# Substitutions in an antibody against a Clostridium DUF4325 protein

The target is a DUF4325 domain-containing protein from Clostridium, or possibly one domain of it.

Target sequence: MKEILVKEVLGVNISAEDAIILKEMMNIDLGNNIVLDFKDIKDVPVAFFSSLLTETICKKGRDYVSEHLVVQNLSDIQAFRRVLLGTSCC

Starting antibody Fv: VH: QVQLVQSGAEVKETGESLNISCKVSGNSSTNYAISWVRQMPGNGLEWMGRILLYIDYANYRPSFQGHVTISADKSTSTAYLQWRSLKASDTAMYYCARPQSSSSGSYYPNGAFDIWGQGTMVTVSS VL: EIVMTQSPLTLPVTPGAPASISCRSSQSLLDSDGDNELDWYLQKPGQSPQLLIYLASKRASGVPDRFSGSGSGTDFTLKISRVEAEDVGVYYCMQRFNGYDFGQGTRLEIK

Predicted starting complex, target first:
């Protein structure tokens, strides 16, 4: 299991483009178990989670992502939930 | 200390509905997964599925998809396993189980099951 | 699904003797962090399962030193250095690399 403190990787001001950096660190497609800790980050755009997760959801399925990725200290869990549960592939 | 306390034994007939519960005690509003595990008489353990409480999302073993419903009520820290129409083959012991947490309090859904409920025996007669 | 195969299915042991249980998976359980996603459980008669070993070799809290786990990839072993009467029950391996799958169980008996 790998725990990532997001502010140490991306800083506290998150844009959608930053997702590529974090996605490469996670290696979630290779069976890694990941905890993303959003401590001290107030706003995370929905587009960030879309950029982070859409490819893996489409390749491996949302059940796989829900099993291998947990978010902590996210001020708006609905942004994450909306992407995880609402992503359409095709 | 965290405990999983399950509802009592059930004796039912085929075609009846059933809802059994698993309450997490000693733990306020945690973002855990609760898994359900079936043990048919004289047989081994079989993972059925889990509920991810923090996003209210259930994963199922494909063989159980559509046969049972797994849900939770976060306000009471209770997970549920539900049947709309019981079959005789549903006669089994049902356990709930919680995945490990790290010493830092981090949890992930596919952890080892370090805490188990006491089991709920379900008997379904035809 | 990953098929988990245990051997033997029944293990009669003289009190005080060592015991060894094998578990084989249909695919590797070694993740990219170098952890083997395999656990061992004991279900004593009339009881819920209890965790013995996690990540192939780590003892759970309160588990006696006589229990040890080893192996990597697809082949894993649980060893009990000196079997005691309280060790009677059914031992299960479980993979958690992708979903959860249990082995069929090994019943340890005192002869």

Numbering is sequential along each chain. The target site spans helices carrying D63, S66, E67, I77, F80 and R81, strands carrying E3, N33, V35 and V70 to Q72, and loop residues M1 and L30 to N32.

All structures and outcomes here come from computational predictions of the interface rather than from measurements. Each round alters the best design so far, called the parent sequence, and is compared with it.

## Round 1

If you try heavy-chain L52N, what do you anticipate for binding?

A predicted decline. The leucine, in CDR-H2, rests against target S66, while the asparagine variant cannot be placed reliably. A polar amide may be a poor substitute for that nonpolar packing, and leucine stays.

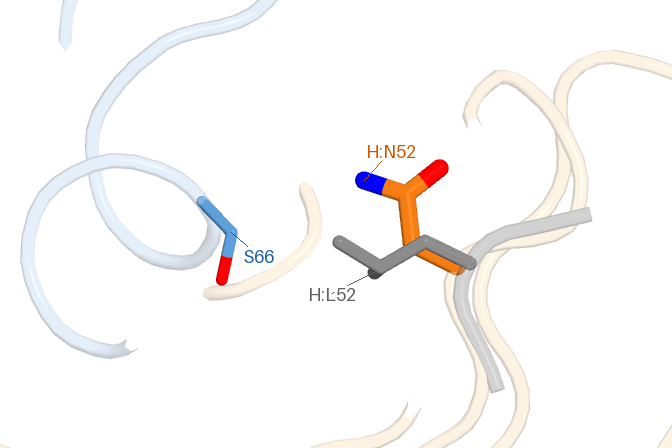
Heavy-chain L52N beside target S66, with the old side chain gray, the new one orange and the target blue. Each close-up shows one of several predicted models, with close polar atoms joined by dashes; only those that persist from model to model count as bonds in the text.

## Round 2

Is heavy-chain Y54R/light-chain D33S predicted to bind worse than the parent sequence?

Yes, far worse. The tyrosine lies against target V70, I77 and F80, whereas the aspartate only grazes target M1, K2 and N32. Arginine's charge probably suits the hydrophobic patch poorly, but the variant's binding geometry is uncertain and neither substitution is tested alone. Both are dropped.

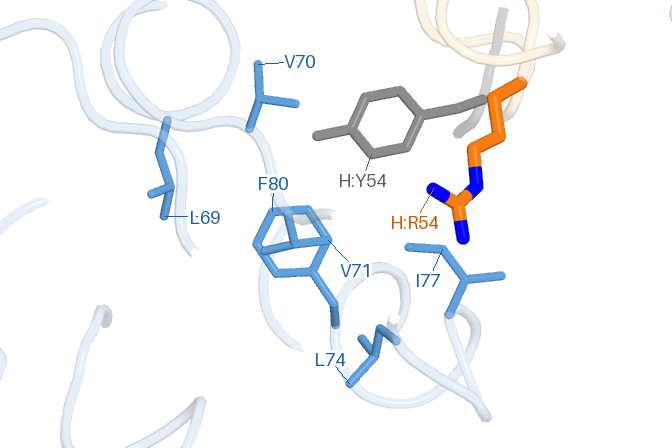
Heavy-chain Y54R, overlaid on the parent pose, near target V70, I77 and F80.

## Round 3

What do you predict heavy-chain D56S does to target engagement?

Weaker engagement is expected, so aspartate stays. It only brushes target R81, and the variant has no dependable pose. The contacts explain little, though serine may forfeit a longer-range attraction between opposite charges.

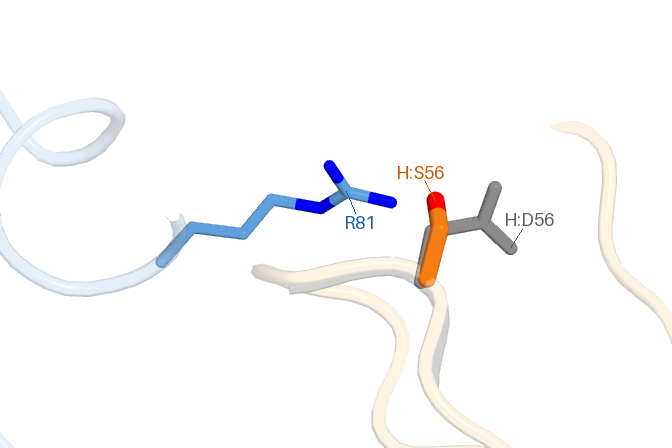
Heavy-chain D56S beside target R81.

## Round 4

What outcome would you anticipate from heavy-chain Y54F/N110Y?

A large predicted decline, and neither is kept. Phenylalanine removes the hydroxyl from the ring beside target V70, while the new tyrosine replaces a small amide that hydrogen-bonds to target N33. Either could be costly, and the modelled complex is too uncertain to separate them.

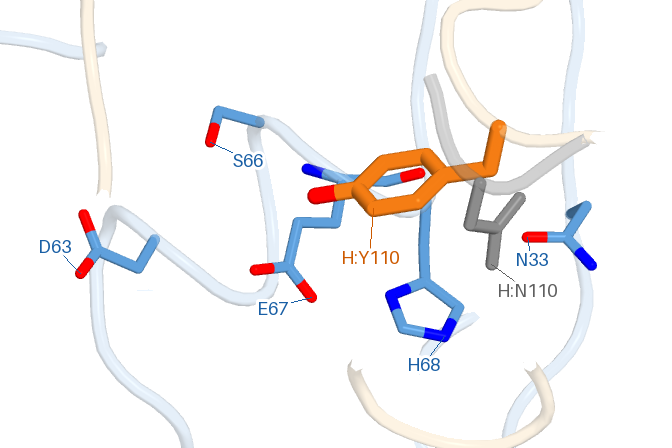
Heavy-chain N110Y, overlaid on the parent pose, near target N33, E67 and H68.

## Round 5

Should heavy-chain L52V/N110K bind worse than the parent sequence?

Yes, it is computed to be much worse. Valine shortens the side chain touching target S66, and lysine puts a long, charged group in place of target N33's hydrogen-bond partner. No trustworthy arrangement emerges to show which matters more. The parent sequence stands.

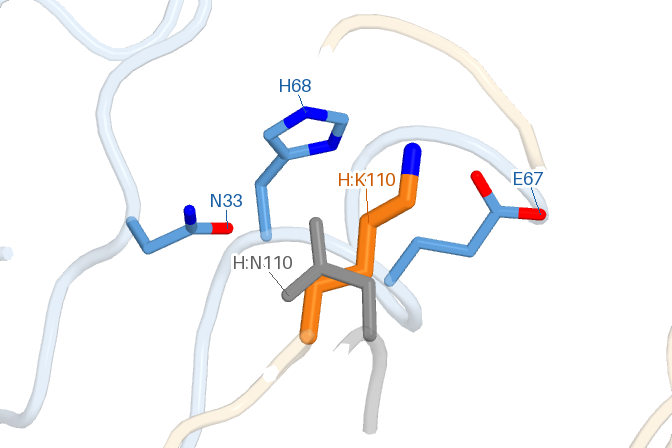
Heavy-chain N110K near target N33, E67 and H68.

## Round 6

What consequence do you predict for heavy-chain S106V?

Stronger engagement is predicted. In CDR-H3, serine touches target V35, while valine reaches both V35 and Q72. Its branched, nonpolar side chain plausibly covers this strand surface better. Although heavy-chain Y57 loses its packing against target D63, the substitution joins the parent sequence.

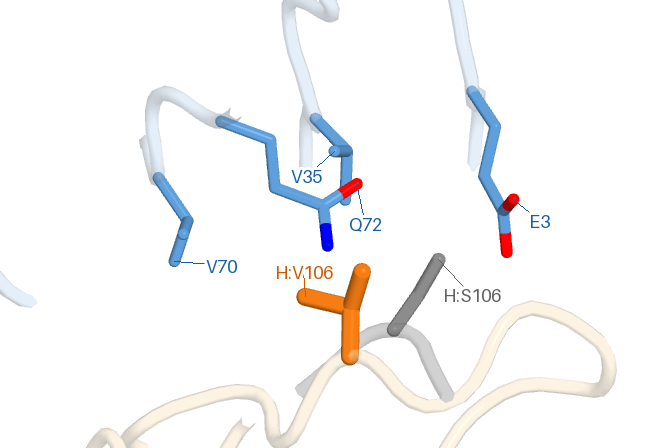
Heavy-chain S106V among target E3, V35, V70 and Q72.

## Round 7

If you try heavy-chain P109Y, how does binding fare?

A steep predicted decline. Both residues contact target E67 and V70, but heavy-chain Y54 now loses its contact with target V70 and its hydrogen bond to the V71 backbone, which bonds to heavy-chain N31 instead. Proline's compact, rigid ring may keep the neighbouring loops seated, and it is retained.

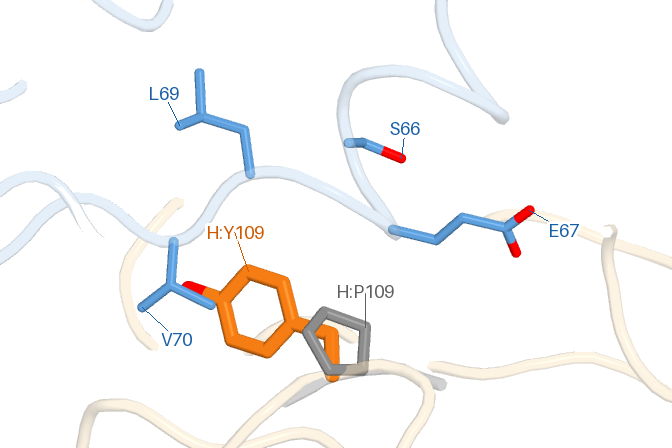
Heavy-chain P109Y near target S66, E67 and V70.

## Round 8

Is heavy-chain S102R expected to bind worse than the parent sequence?

Yes, worse, so serine stays. Arginine preserves the contact with target M1 but loses serine's hydrogen bond to target E3. No salt bridge replaces it, which suggests that a short, well-placed hydroxyl matters more here than complementary charge.

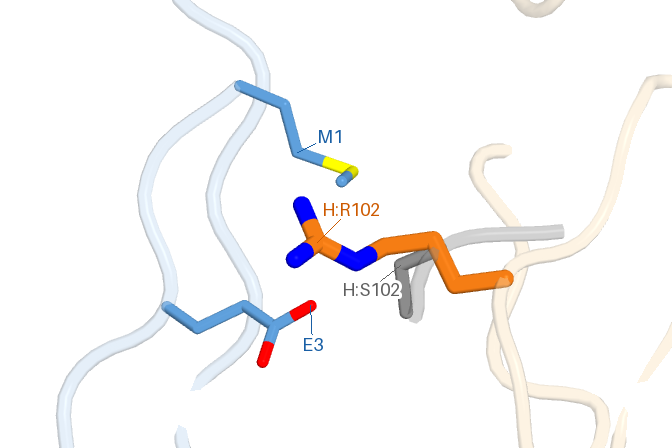
Heavy-chain S102R beside target M1 and E3.

## Round 9

What does heavy-chain Y108I do to predicted engagement?

Probably very little, and it is not adopted. Isoleucine keeps tyrosine's contacts with target M1 and N33 but loses V35, and heavy-chain Y54 lets go of target V70 and V71. New contacts may compensate, including light-chain D31 with target G31 and light-chain F97 with target L30.

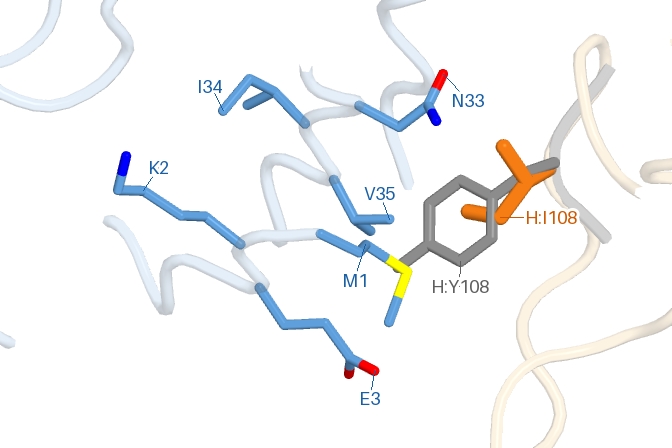
Heavy-chain Y108I near target M1, N33 and V35.

## Round 10

What would you anticipate for binding with heavy-chain V106D?

A large computed decline. Aspartate touches and hydrogen-bonds to target Q72 but gives up valine's contact with target V35. Heavy-chain Y54 also loses its bond to the target V71 backbone. The new hydrogen bond probably cannot repay the cost of a charge beside nonpolar surface. Valine remains.

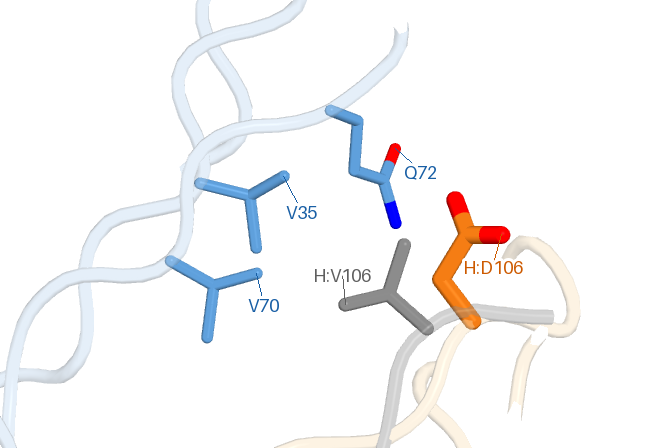
Heavy-chain V106D near target V35, V70 and Q72.

## Round 11

Is heavy-chain L52H worse in modelled binding than the parent sequence?

Yes, far worse, and it is discarded. Histidine meets target S66 as leucine does, but nearby heavy-chain Y54 loses its hold on target V70 and V71. The polar ring may unsettle CDR-H2, consistent with asparagine also faring poorly here.

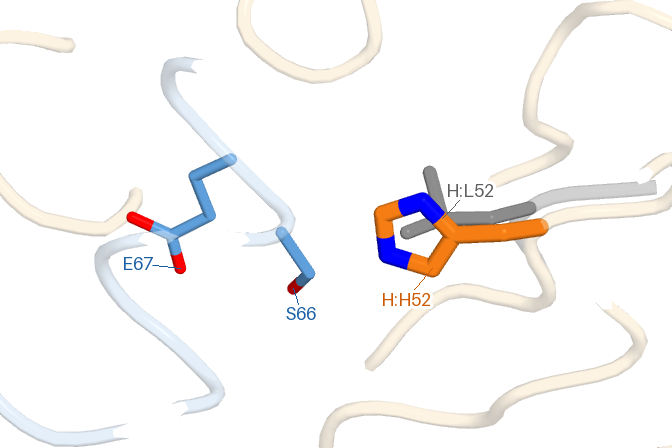
Heavy-chain L52H beside target S66 and E67.

## Round 12

How do you expect heavy-chain R50H/I55Q to affect engagement?

Much weaker engagement is predicted, so neither is kept. The arginine forms a salt bridge with target E67, and the isoleucine nestles against target I77, F80 and R81. Histidine is shorter and mostly neutral, while glutamine is polar. Either could explain the loss, but the variant's placement is unresolved.

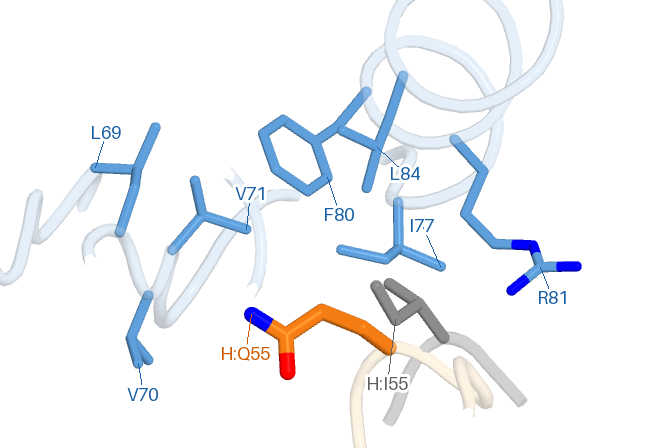
Heavy-chain I55Q near target I77, F80 and R81.

## Round 13

If you try heavy-chain Y54H/Y107F, what happens to binding?

A predicted decline. Heavy-chain Y54 contacts target V70, V71, I77 and F80 and hydrogen-bonds to the V71 backbone, whereas histidine merely skims I77. Either residue at heavy-chain 107 scarcely reaches target V70. The lost packing is a plausible cause, though the substitutions are not separated. Both are dropped.

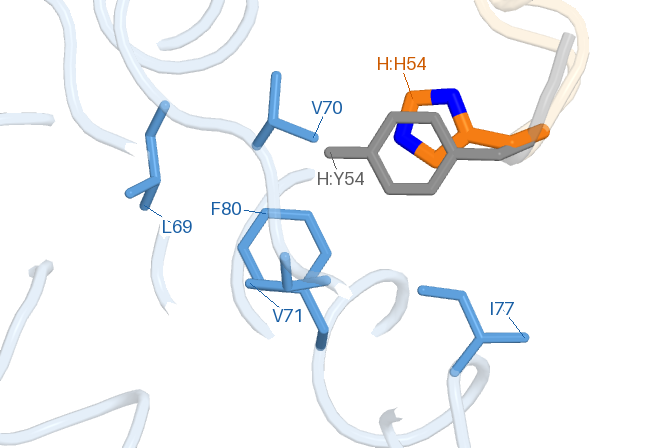
Heavy-chain Y54H near target V70, V71, I77 and F80.

## Round 14

Should heavy-chain S102T/light-chain S32G bind worse than the parent sequence?

No, it is predicted to bind better, and both carry forward. Threonine keeps serine's contact with target M1 and hydrogen bond to E3, and adds packing against E3. In CDR-L1, glycine gives up packing against target L30 but keeps their backbone hydrogen bond, and now bonds to target N32 through its own backbone. Heavy-chain D56 also gains a backbone hydrogen bond to target R81. This round alone cannot divide the credit.

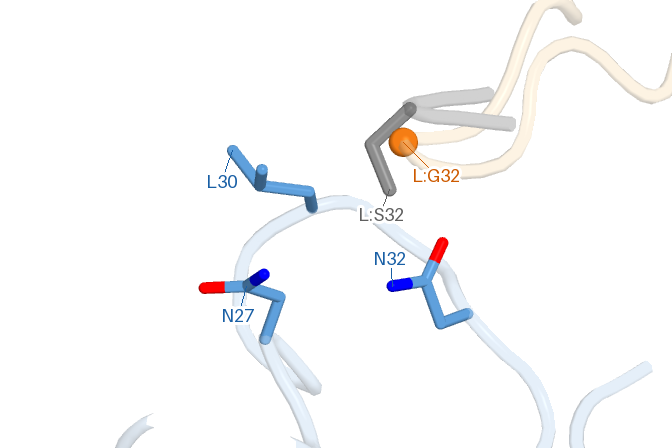
Light-chain S32G near target N27, L30 and N32.

## Round 15

What do you predict for engagement with light-chain Y100I?

Stronger engagement is expected, and the substitution is kept. Neither residue at this CDR-L3 position makes lasting contact with the target. Heavy-chain Y108 gains packing against target V70, as does light-chain D31 against target N32, so the effect may be indirect, through loop positioning.

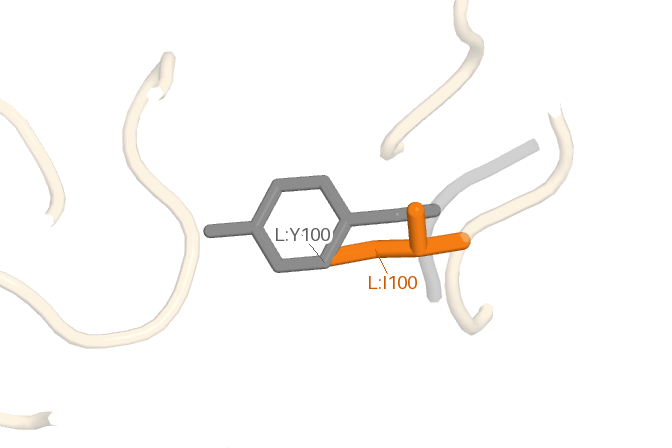
Light-chain Y100I, with no target residue close enough to draw.

## Round 16

What outcome would you anticipate from heavy-chain T102S?

Essentially no predicted change, so threonine stays. Serine loses the packing against target E3 but retains the hydrogen bond and the M1 contact. The two contacts gained in round 15 also vanish, weakening them as an explanation for that result. The tie hints that light-chain S32G drives the gain in round 14, although the background now differs.

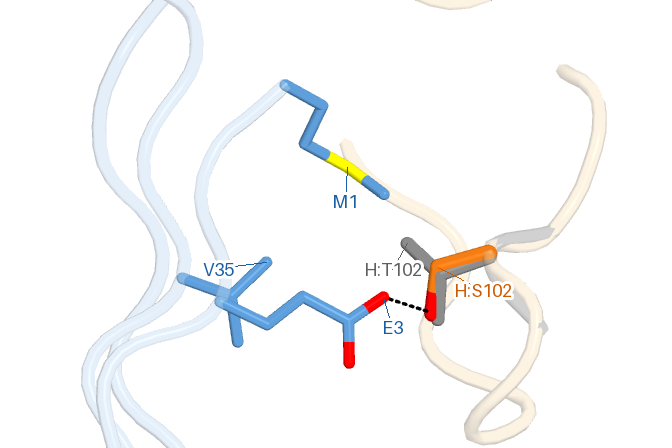
Heavy-chain T102S near target M1, E3 and V35.

## Round 17

Is heavy-chain R50Y predicted to bind worse than the parent sequence?

Yes, far worse. Tyrosine still touches target E67 and adds a hydrogen bond to S66, but the salt bridge disappears. So do the hydrogen bonds from heavy-chain N59 to target D63 and S66, and from heavy-chain Y54 to target V71. This acidic helix appears to favor arginine, which stays.

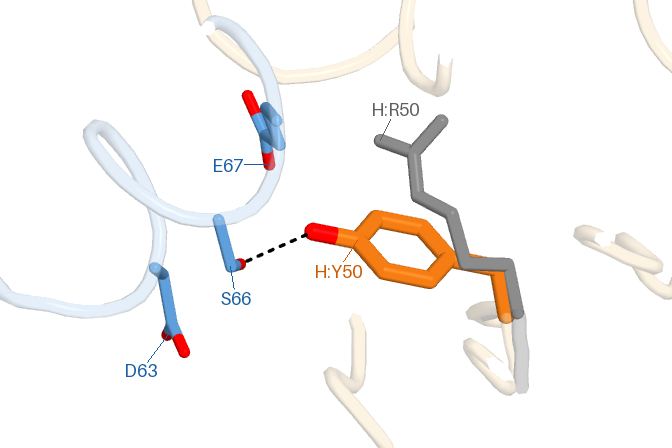
Heavy-chain R50Y near target D63, S66 and E67.

## The resulting design

The best design combines heavy-chain S102T/S106V with light-chain S32G/Y100I. It is predicted to bind far better than the start, and its interface is modelled with confidence.

Final sequence: VH: QVQLVQSGAEVKETGESLNISCKVSGNSSTNYAISWVRQMPGNGLEWMGRILLYIDYANYRPSFQGHVTISADKSTSTAYLQWRSLKASDTAMYYCARPQSTSSGVYYPNGAFDIWGQGTMVTVSS VL: EIVMTQSPLTLPVTPGAPASISCRSSQSLLDGDGDNELDWYLQKPGQSPQLLIYLASKRASGVPDRFSGSGSGTDFTLKISRVEAEDVGVYYCMQRFNGIDFGQGTRLEIK

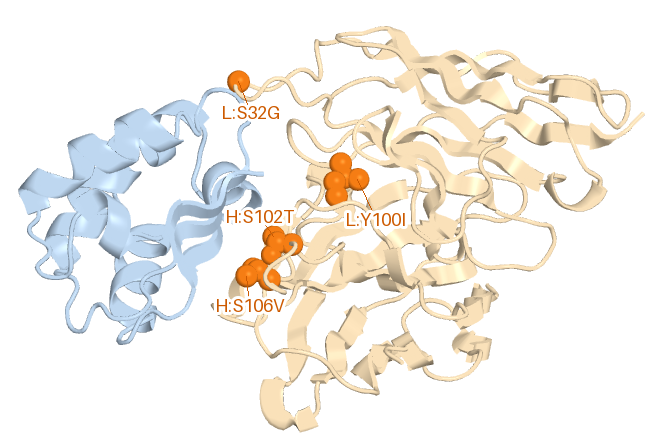
The final complex, with the target pale blue, the binder pale orange and substituted side chains as orange spheres.

## What this target wants

Along the target helices, the predictions favor preserving CDR-H2. Heavy-chain R50 supplies a positive charge for target E67, and heavy-chain L52 packs against target S66. Heavy-chain Y54 and I55 cover the hydrophobic patch around target I77, heavy-chain D56 lies by target R81, and heavy-chain Y57 and N59, both untested, hydrogen-bond to target D63.

Along the strands, they favor a small hydroxyl side chain at heavy-chain 102, nonpolar valine at 106 and proline at 109, while 108 accepts tyrosine or isoleucine. Heavy-chain N110 bonds to target N33, though it is tested only in pairs. Light-chain I100 and probably G32 help as well.

The predictions disfavor polar replacements for nonpolar packing residues, bulky ones at heavy-chain 102 or 109, and trading the salt bridge to target E67 for a hydrogen bond.